The target was prophage P1 protein 7 from Lactiplantibacillus.

Target sequence: MDRVKDIVKAIVNRYHTADPFVIAEKLNIQVEWCDFWAMPLGKNAYDNKEPIILLNNSIKHTPTQYFILGHELGHVIFHEGLIGYYTSVKHGHSKFEREADEFSVGLMGMLFIEENGHIPYSYRELAHQYGVPSDIDD

Starting minibinder sequence: SPSKETRDIYIDYALDFVYIVKDAGGDAPPEAKKLARFYVKVIVDALRESGEPDDLAFAKEVEKIL

Predicted structure:
Amino acid sequence: MDRVKDIVKAIVNRYHTADPFVIAEKLNIQVEWCDFWAMPLGKNAYDNKEPIILLNNSIKHTPTQYFILGHELGHVIFHEGLIGYYTSVKHGHSKFEREADEFSVGLMGMLFIEENGHIPYSYRELAHQYGVPSDIDD
Amino acid sequence: SPSKETRDIYIDYALDFVYIVKDAGGDAPPEAKKLARFYVKVIVDALRESGEPDDLAFAKEVEKIL
Repeated sequence: MDRVKDIVKAIVNRYHTADPFVIAEKLNIQVEWCDFWAMPLGKNAYDNKEPIILLNNSIKHTPTQYFILGHELGHVIFHEGLIGYYTSVKHGHSKFEREADEFSVGLMGMLFIEENGHIPYSYRELAHQYGVPSDIDD
Repeated sequence: SPSKETRDIYIDYALDFVYIVKDAGGDAPPEAKKLARFYVKVIVDALRESGEPDDLAFAKEVEKIL
């Protein structure tokens, strides 16, 4: 059974929403808006082993804030205690990033259903409303 | 209409929640019951949109879960 799909289902079952800002609040994960230059759009940090998600102010009030927060939540949920710097950028980084992307895409689809009352017609609608990258599988 | 593959992914997600609420029965919180009924409507509408006989039959089954 797909691990990422199981966790998307568990989150929606437990919190009754796919909104990543509400989920972060319910998980007691602090979300802070920071001024970075161009990158990164989001990152994890830890304060006394408590996770904090940092989001770039450049994406605030844009669709992209949803996808990026979902992506960072994916890292906190799946990769807590497994920080990507322990693995090679090519192998470990790719796997963790794919899982975080897959988690965020799953959430954005469920959030779309929650907000629109129907299944999204394609990833294009998720890109438009929630900033899901058009080349997500790259 | 959504591709069958995309549709089926989200039907699977929503249906899993519907069955969890069904299995909880009277112990399910009111907001969970409301969300499950909302998901039933979403699933049924998507299945009916295809018009395929198996999908129409499944939509009838989904309508009866709760």

All structures and binding effects here were computed, and however believable, none was measured.

In round 1, the binder swaps Y13→F and F17→R were together expected to hurt binding. On the binder's first helix, Y13 had rested against target K5, V8, K9 and M110, and F17 against target N13 and H16. The variant could not be placed reliably, and neither swap could be blamed alone. The starting design remained the incumbent, the best so far.

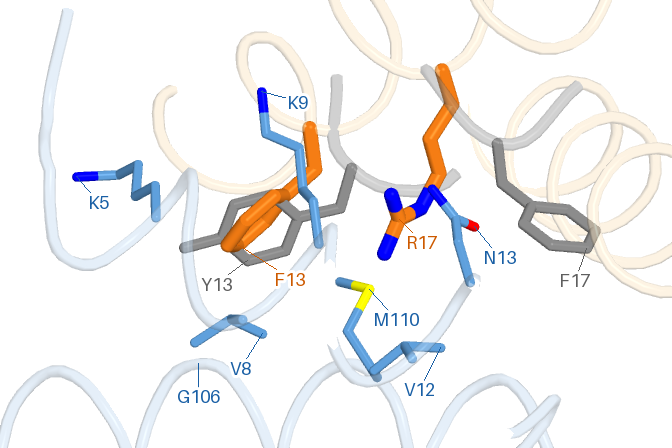
Y13→F and F17→R near target K5, V8, K9, V12, N13 and M110, with old side chains gray, new ones orange and target residues blue. The close-ups each come from a single predicted structure, whose polar contacts are dashed; the text follows the consensus of the predictions, so the two can differ.

Round 2 paired Y13→F with F38→E and was also expected to hurt. F38, on the binder's second helix, had covered target I113, E114 and G117. A glutamate there might repel E114, but the pose was uncertain and the two swaps were not separated.

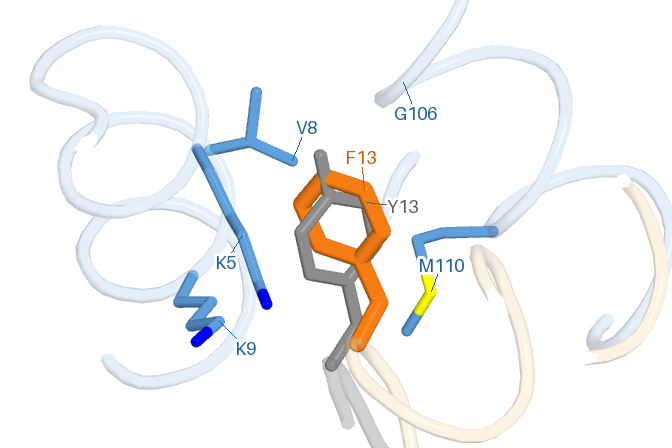
Y13→F beside target K5, V8, K9, G106 and M110.

R7→Y, in round 3, was predicted to hurt. This first-helix arginine had only grazed target I119, and with no dependable pose for the variant, the contacts offered no explanation.

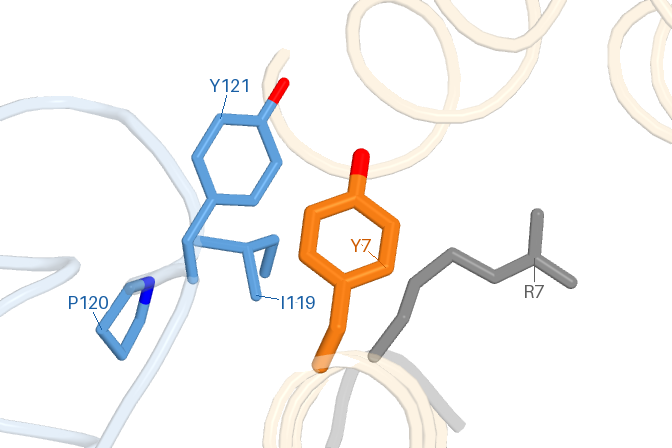
R7→Y beside target I119, P120 and Y121.

Round 4 tried A46→M on the second helix, and the expected effect was harmful. The alanine had lain just within reach of target I119. Methionine may have been too large for the space, though the model was too uncertain to show a clash.

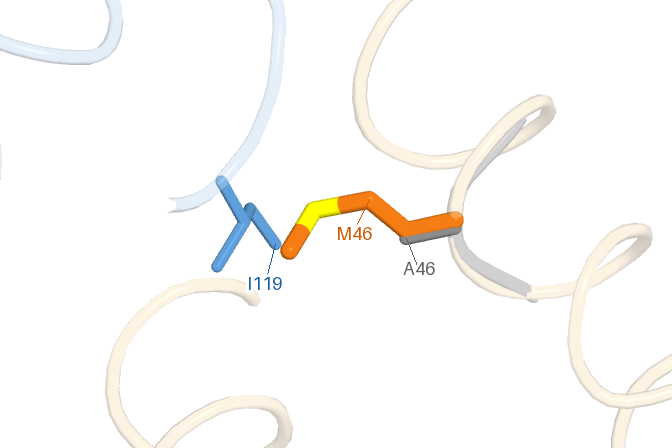
A46→M near target I119, with the variant laid onto the earlier pose.

In round 5, I20→N was expected to help greatly. The first-helix isoleucine had simply leaned on target N13, whereas asparagine kept that contact and added a hydrogen bond. An amide can both donate and accept hydrogen bonds, which probably made it a better partner for another amide. Elsewhere, binder D16 also gained a hydrogen bond to N13, while binder Y10 and I11 met target G106 and I119, respectively. This variant became the incumbent.

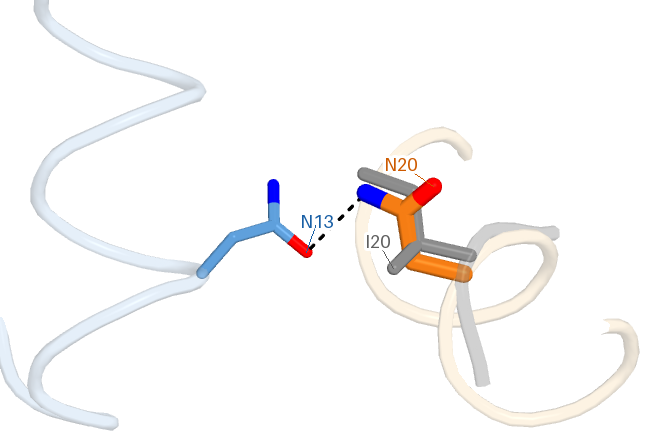
I20→N beside target N13.

Round 6 combined D12→K with N20→T, a pair predicted to hurt badly. Binder D12 had formed a salt bridge with target K9, but lysine, sharing K9's charge, found no lasting contact. Threonine only brushed target N13, without the hydrogen bond, and binder Y10 lost its hydrogen bond to the backbone of target V105. Either swap could have been responsible.

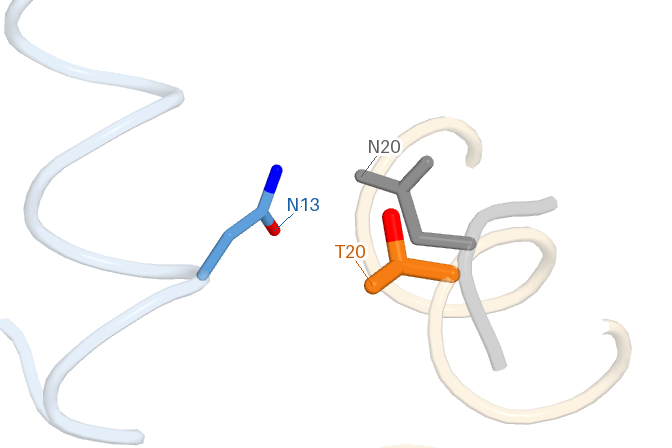
N20→T beside target N13.

Little change was expected from Y13→I in round 7. Isoleucine touched target K5, V8, K9 and M110 just as tyrosine had, suggesting that this patch needed nonpolar bulk but not necessarily a ring. Binder D12 gained a salt bridge to target K5, while binder N20 lost some packing against target N13. The swap was not kept.

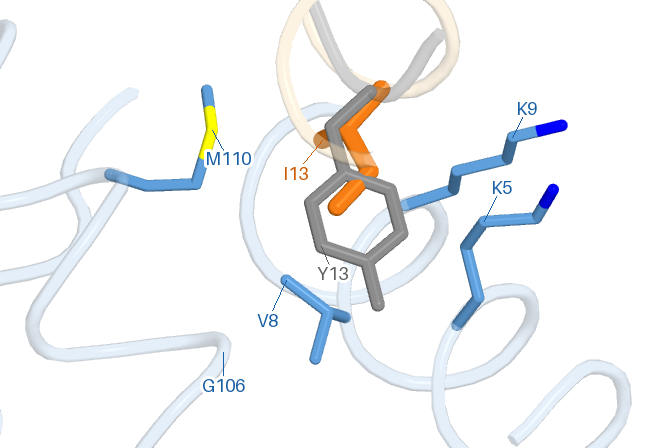
Y13→I among target K5, V8, K9, G106 and M110.

F17→W, in round 8, was expected to hurt severely. Tryptophan met the same target residues as the incumbent's phenylalanine, V12, N13 and H16, but the hydrogen bond from binder N20 to N13 disappeared. The larger ring may have disturbed that neighboring polar pair, at a cost that new contacts elsewhere did not repay.

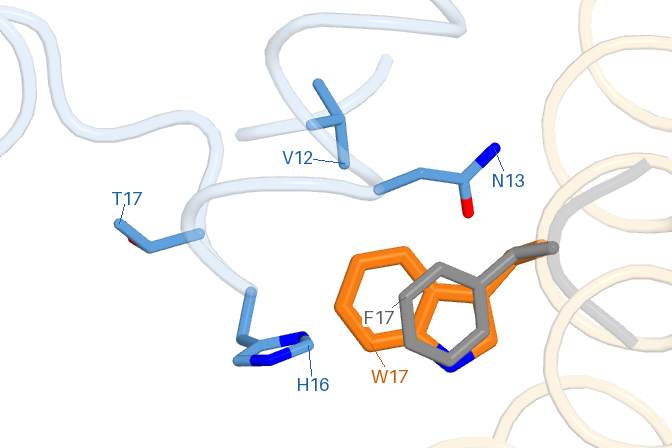
F17→W near target V12, N13, H16 and T17.

Round 9 made S1→M in the loop at the binder's N terminus, and it was predicted to hurt. Serine had skimmed target Y123 and D137, and methionine skimmed target Y121 instead. Such faint contacts did not account for the result.

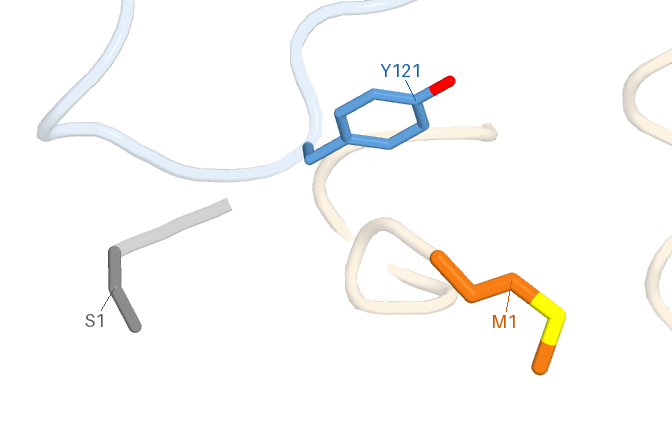
S1→M near target Y121, with the old binder laid onto the new pose.

Y10→A and E49→D came together in round 10 and were expected to do great harm. On the first helix, Y10 had hydrogen-bonded to the backbone of target V105 and lain across G106, G109, M110, I113 and I119. Alanine reached only target G109 and P120. On the second helix, aspartate lost glutamate's light touch on target Y121. The binder also shifted, breaking the links from its D12 and D16 to target K9 and N13.

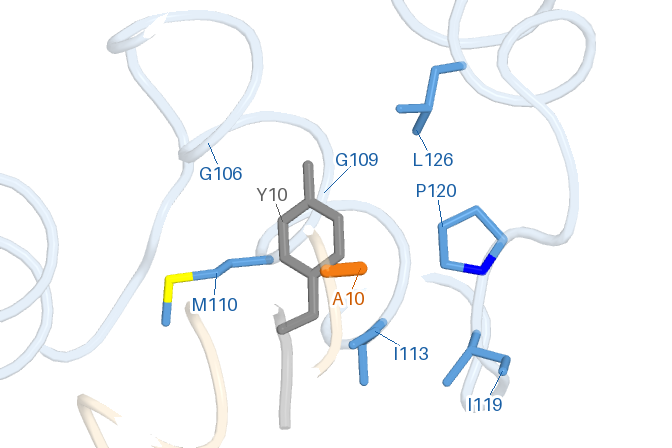
Y10→A among target G106, G109, M110, I113, I119 and P120.

Round 11 tested E49→D alone, which was expected neither to help nor to hurt. The marginal contact with target Y121 vanished again, apparently without cost, pointing to Y10→A as the damaging swap of the previous round. The incumbent kept E49.

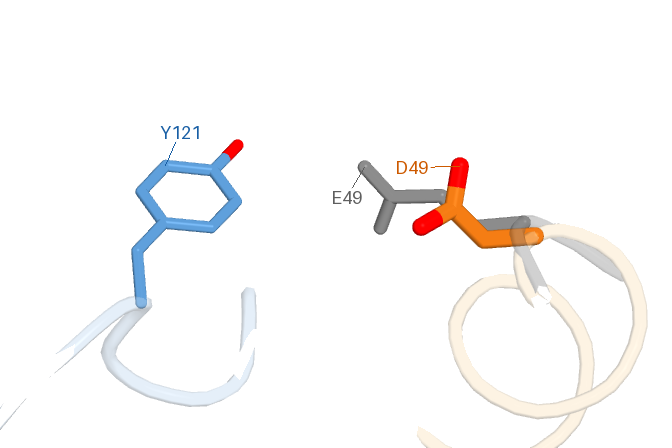
E49→D beside target Y121.

In round 12, F17→K was predicted to hurt greatly. The ring had sat against target V12, N13 and H16, and the lysine variant gave no trustworthy pose. Taken with the tryptophan result, this suggested a site suited to a nonpolar side chain of about phenylalanine's size.

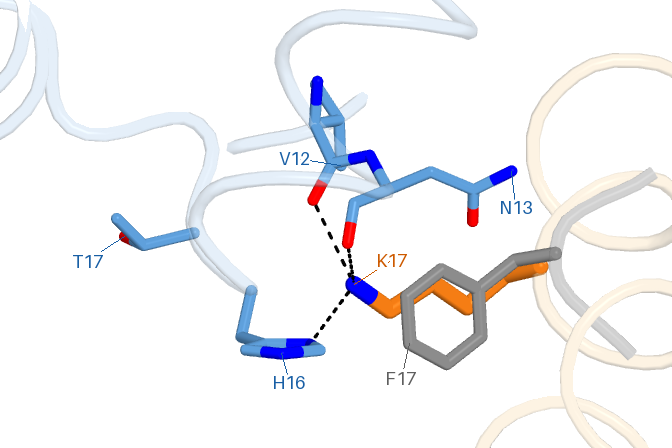
F17→K near target V12, N13, H16 and T17.

The prediction for I11→V, in round 13, was essentially neutral. The shorter first-helix side chain nearly lost touch with target I119, while binder P2 picked up a contact there. Position 11 thus seemed to tolerate trimming, but the incumbent stood.

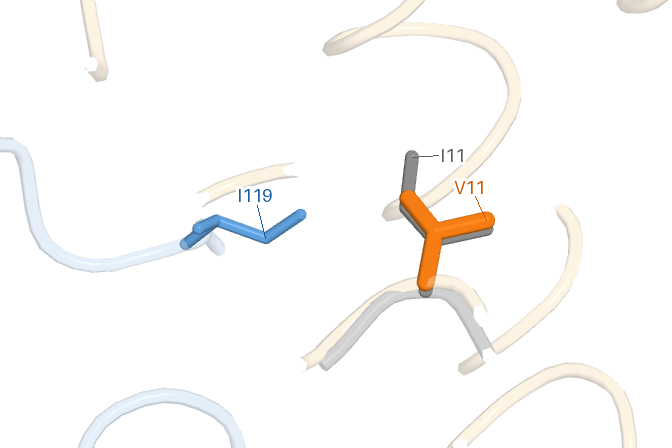
I11→V beside target I119.

Round 14 brought S1→Y, which was expected to hurt. Like methionine, tyrosine traded slight contacts with target Y123 and D137 for an equally slight one with Y121, leaving the cause unclear.

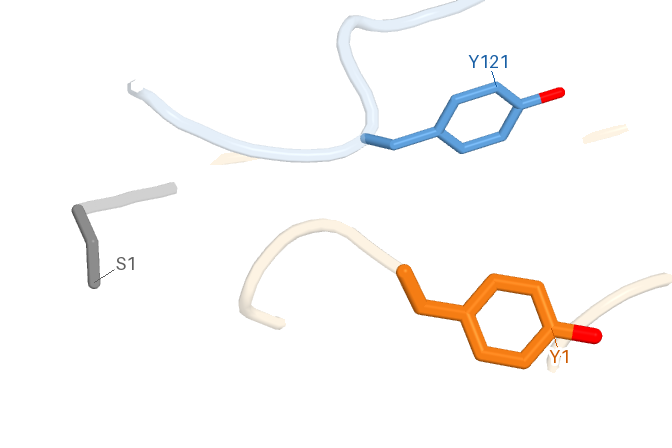
S1→Y near target Y121, with the old binder laid onto the new pose.

Y10→I with E49→Y, in round 15, was expected to hurt badly. Isoleucine nestled against target G109, I113, I119 and P120, but missed G106 and M110 and had no hydroxyl to offer the V105 backbone. Binder position 49 still hardly reached target Y121. Losing Y10 was the likelier cause, though neither swap was tested alone.

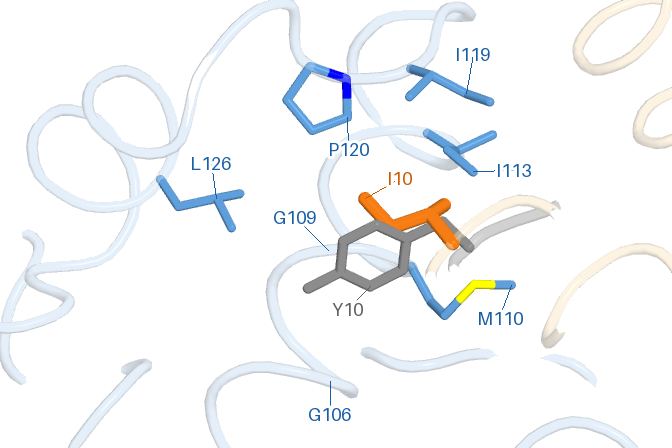
Y10→I among target G106, G109, M110, I113, I119 and P120.

Round 16 tried Y13→T, and it was predicted to hurt. Threonine held target K9 and M110 but let go of K5 and V8, and binder Y10 lost its backbone hydrogen bond. Smaller and more polar than the tolerated isoleucine, threonine probably covered too little of the patch.

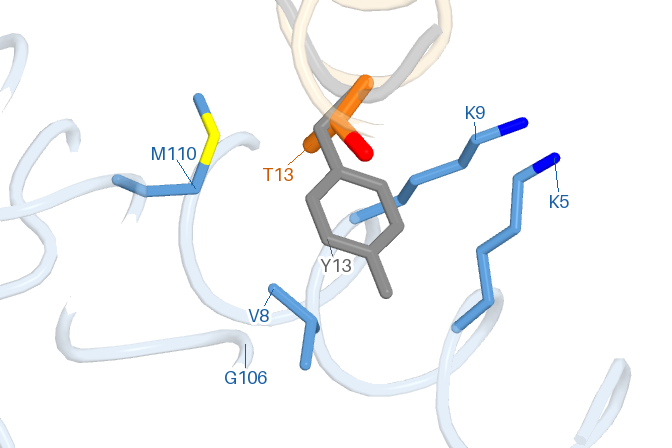
Y13→T among target K5, V8, K9, G106 and M110.

S3→E was expected to help in round 17. Near the start of the first helix, serine had made no stable contact, whereas glutamate lay against target Y121, presumably thanks to its longer reach. Binder V42 and A46 gained contacts with target I119, although binder Y10 lost one with target I113. This variant became the incumbent.

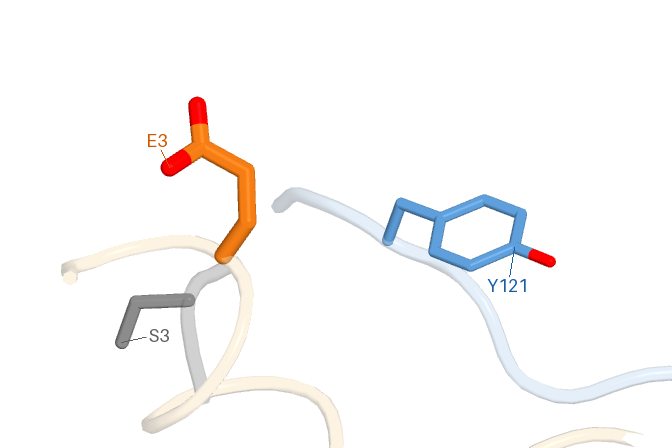
S3→E beside target Y121.

Round 18 joined T6→M with Y13→I, and the pair was expected to help. On the first helix, threonine had only skirted target P120, Y121 and Y123, while the longer, nonpolar methionine settled against P120, S122, Y123 and L126. Isoleucine kept the tyrosine's target contacts except G106. Binder D12 gained a salt bridge to target K5 and binder Y39 met target V12, while binder E31 left target H16. Since Y13→I had been neutral on an earlier incumbent, methionine plausibly supplied the gain, though it was never tried alone. Both swaps were kept.

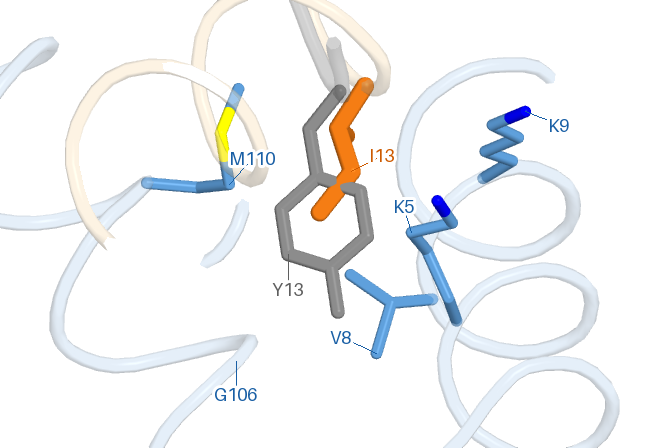
Y13→I beside target K5, V8, K9, G106 and M110.

The best design overall carried S3→E, T6→M, Y13→I and I20→N. Its interface was confidently modelled, and it was predicted to bind far better than the start.

Final sequence: SPEKEMRDIYIDIALDFVYNVKDAGGDAPPEAKKLARFYVKVIVDALRESGEPDDLAFAKEVEKIL

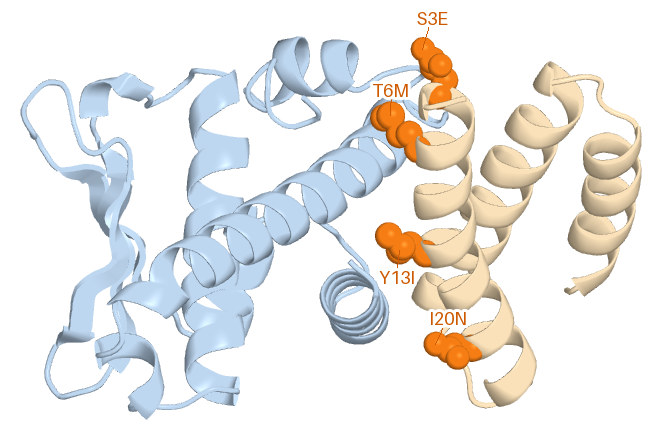
The whole final complex, with the target pale blue, the binder pale orange and side chains that differ from the start as orange spheres.

For this target, the predictions favored an interface carried mainly by the binder's first helix. At position 10 they preferred tyrosine, which joined broad nonpolar contact to a hydrogen bond with the target's V105 backbone. They also favored phenylalanine at 17, asparagine at 20 to pair with target N13, and a sizeable hydrophobic side chain, tyrosine or isoleucine, at 13. Binder D12 offered a complementary charge to target K5 and K9, while the second helix added F38, Y39 and V42 around target I113. Methionine appeared useful at binder position 6, as did glutamate at 3, although its contact with target Y121 did not persist in the final model.

The predictions argued against shrinking binder Y10, placing tryptophan or lysine at 17, or using threonine at 13. They also disfavored bulky residues at 1, tyrosine at 7 and methionine at 46. Lysine at 12, threonine at 20 and glutamate at 38 remained suspect, having appeared only in pairs expected to hurt.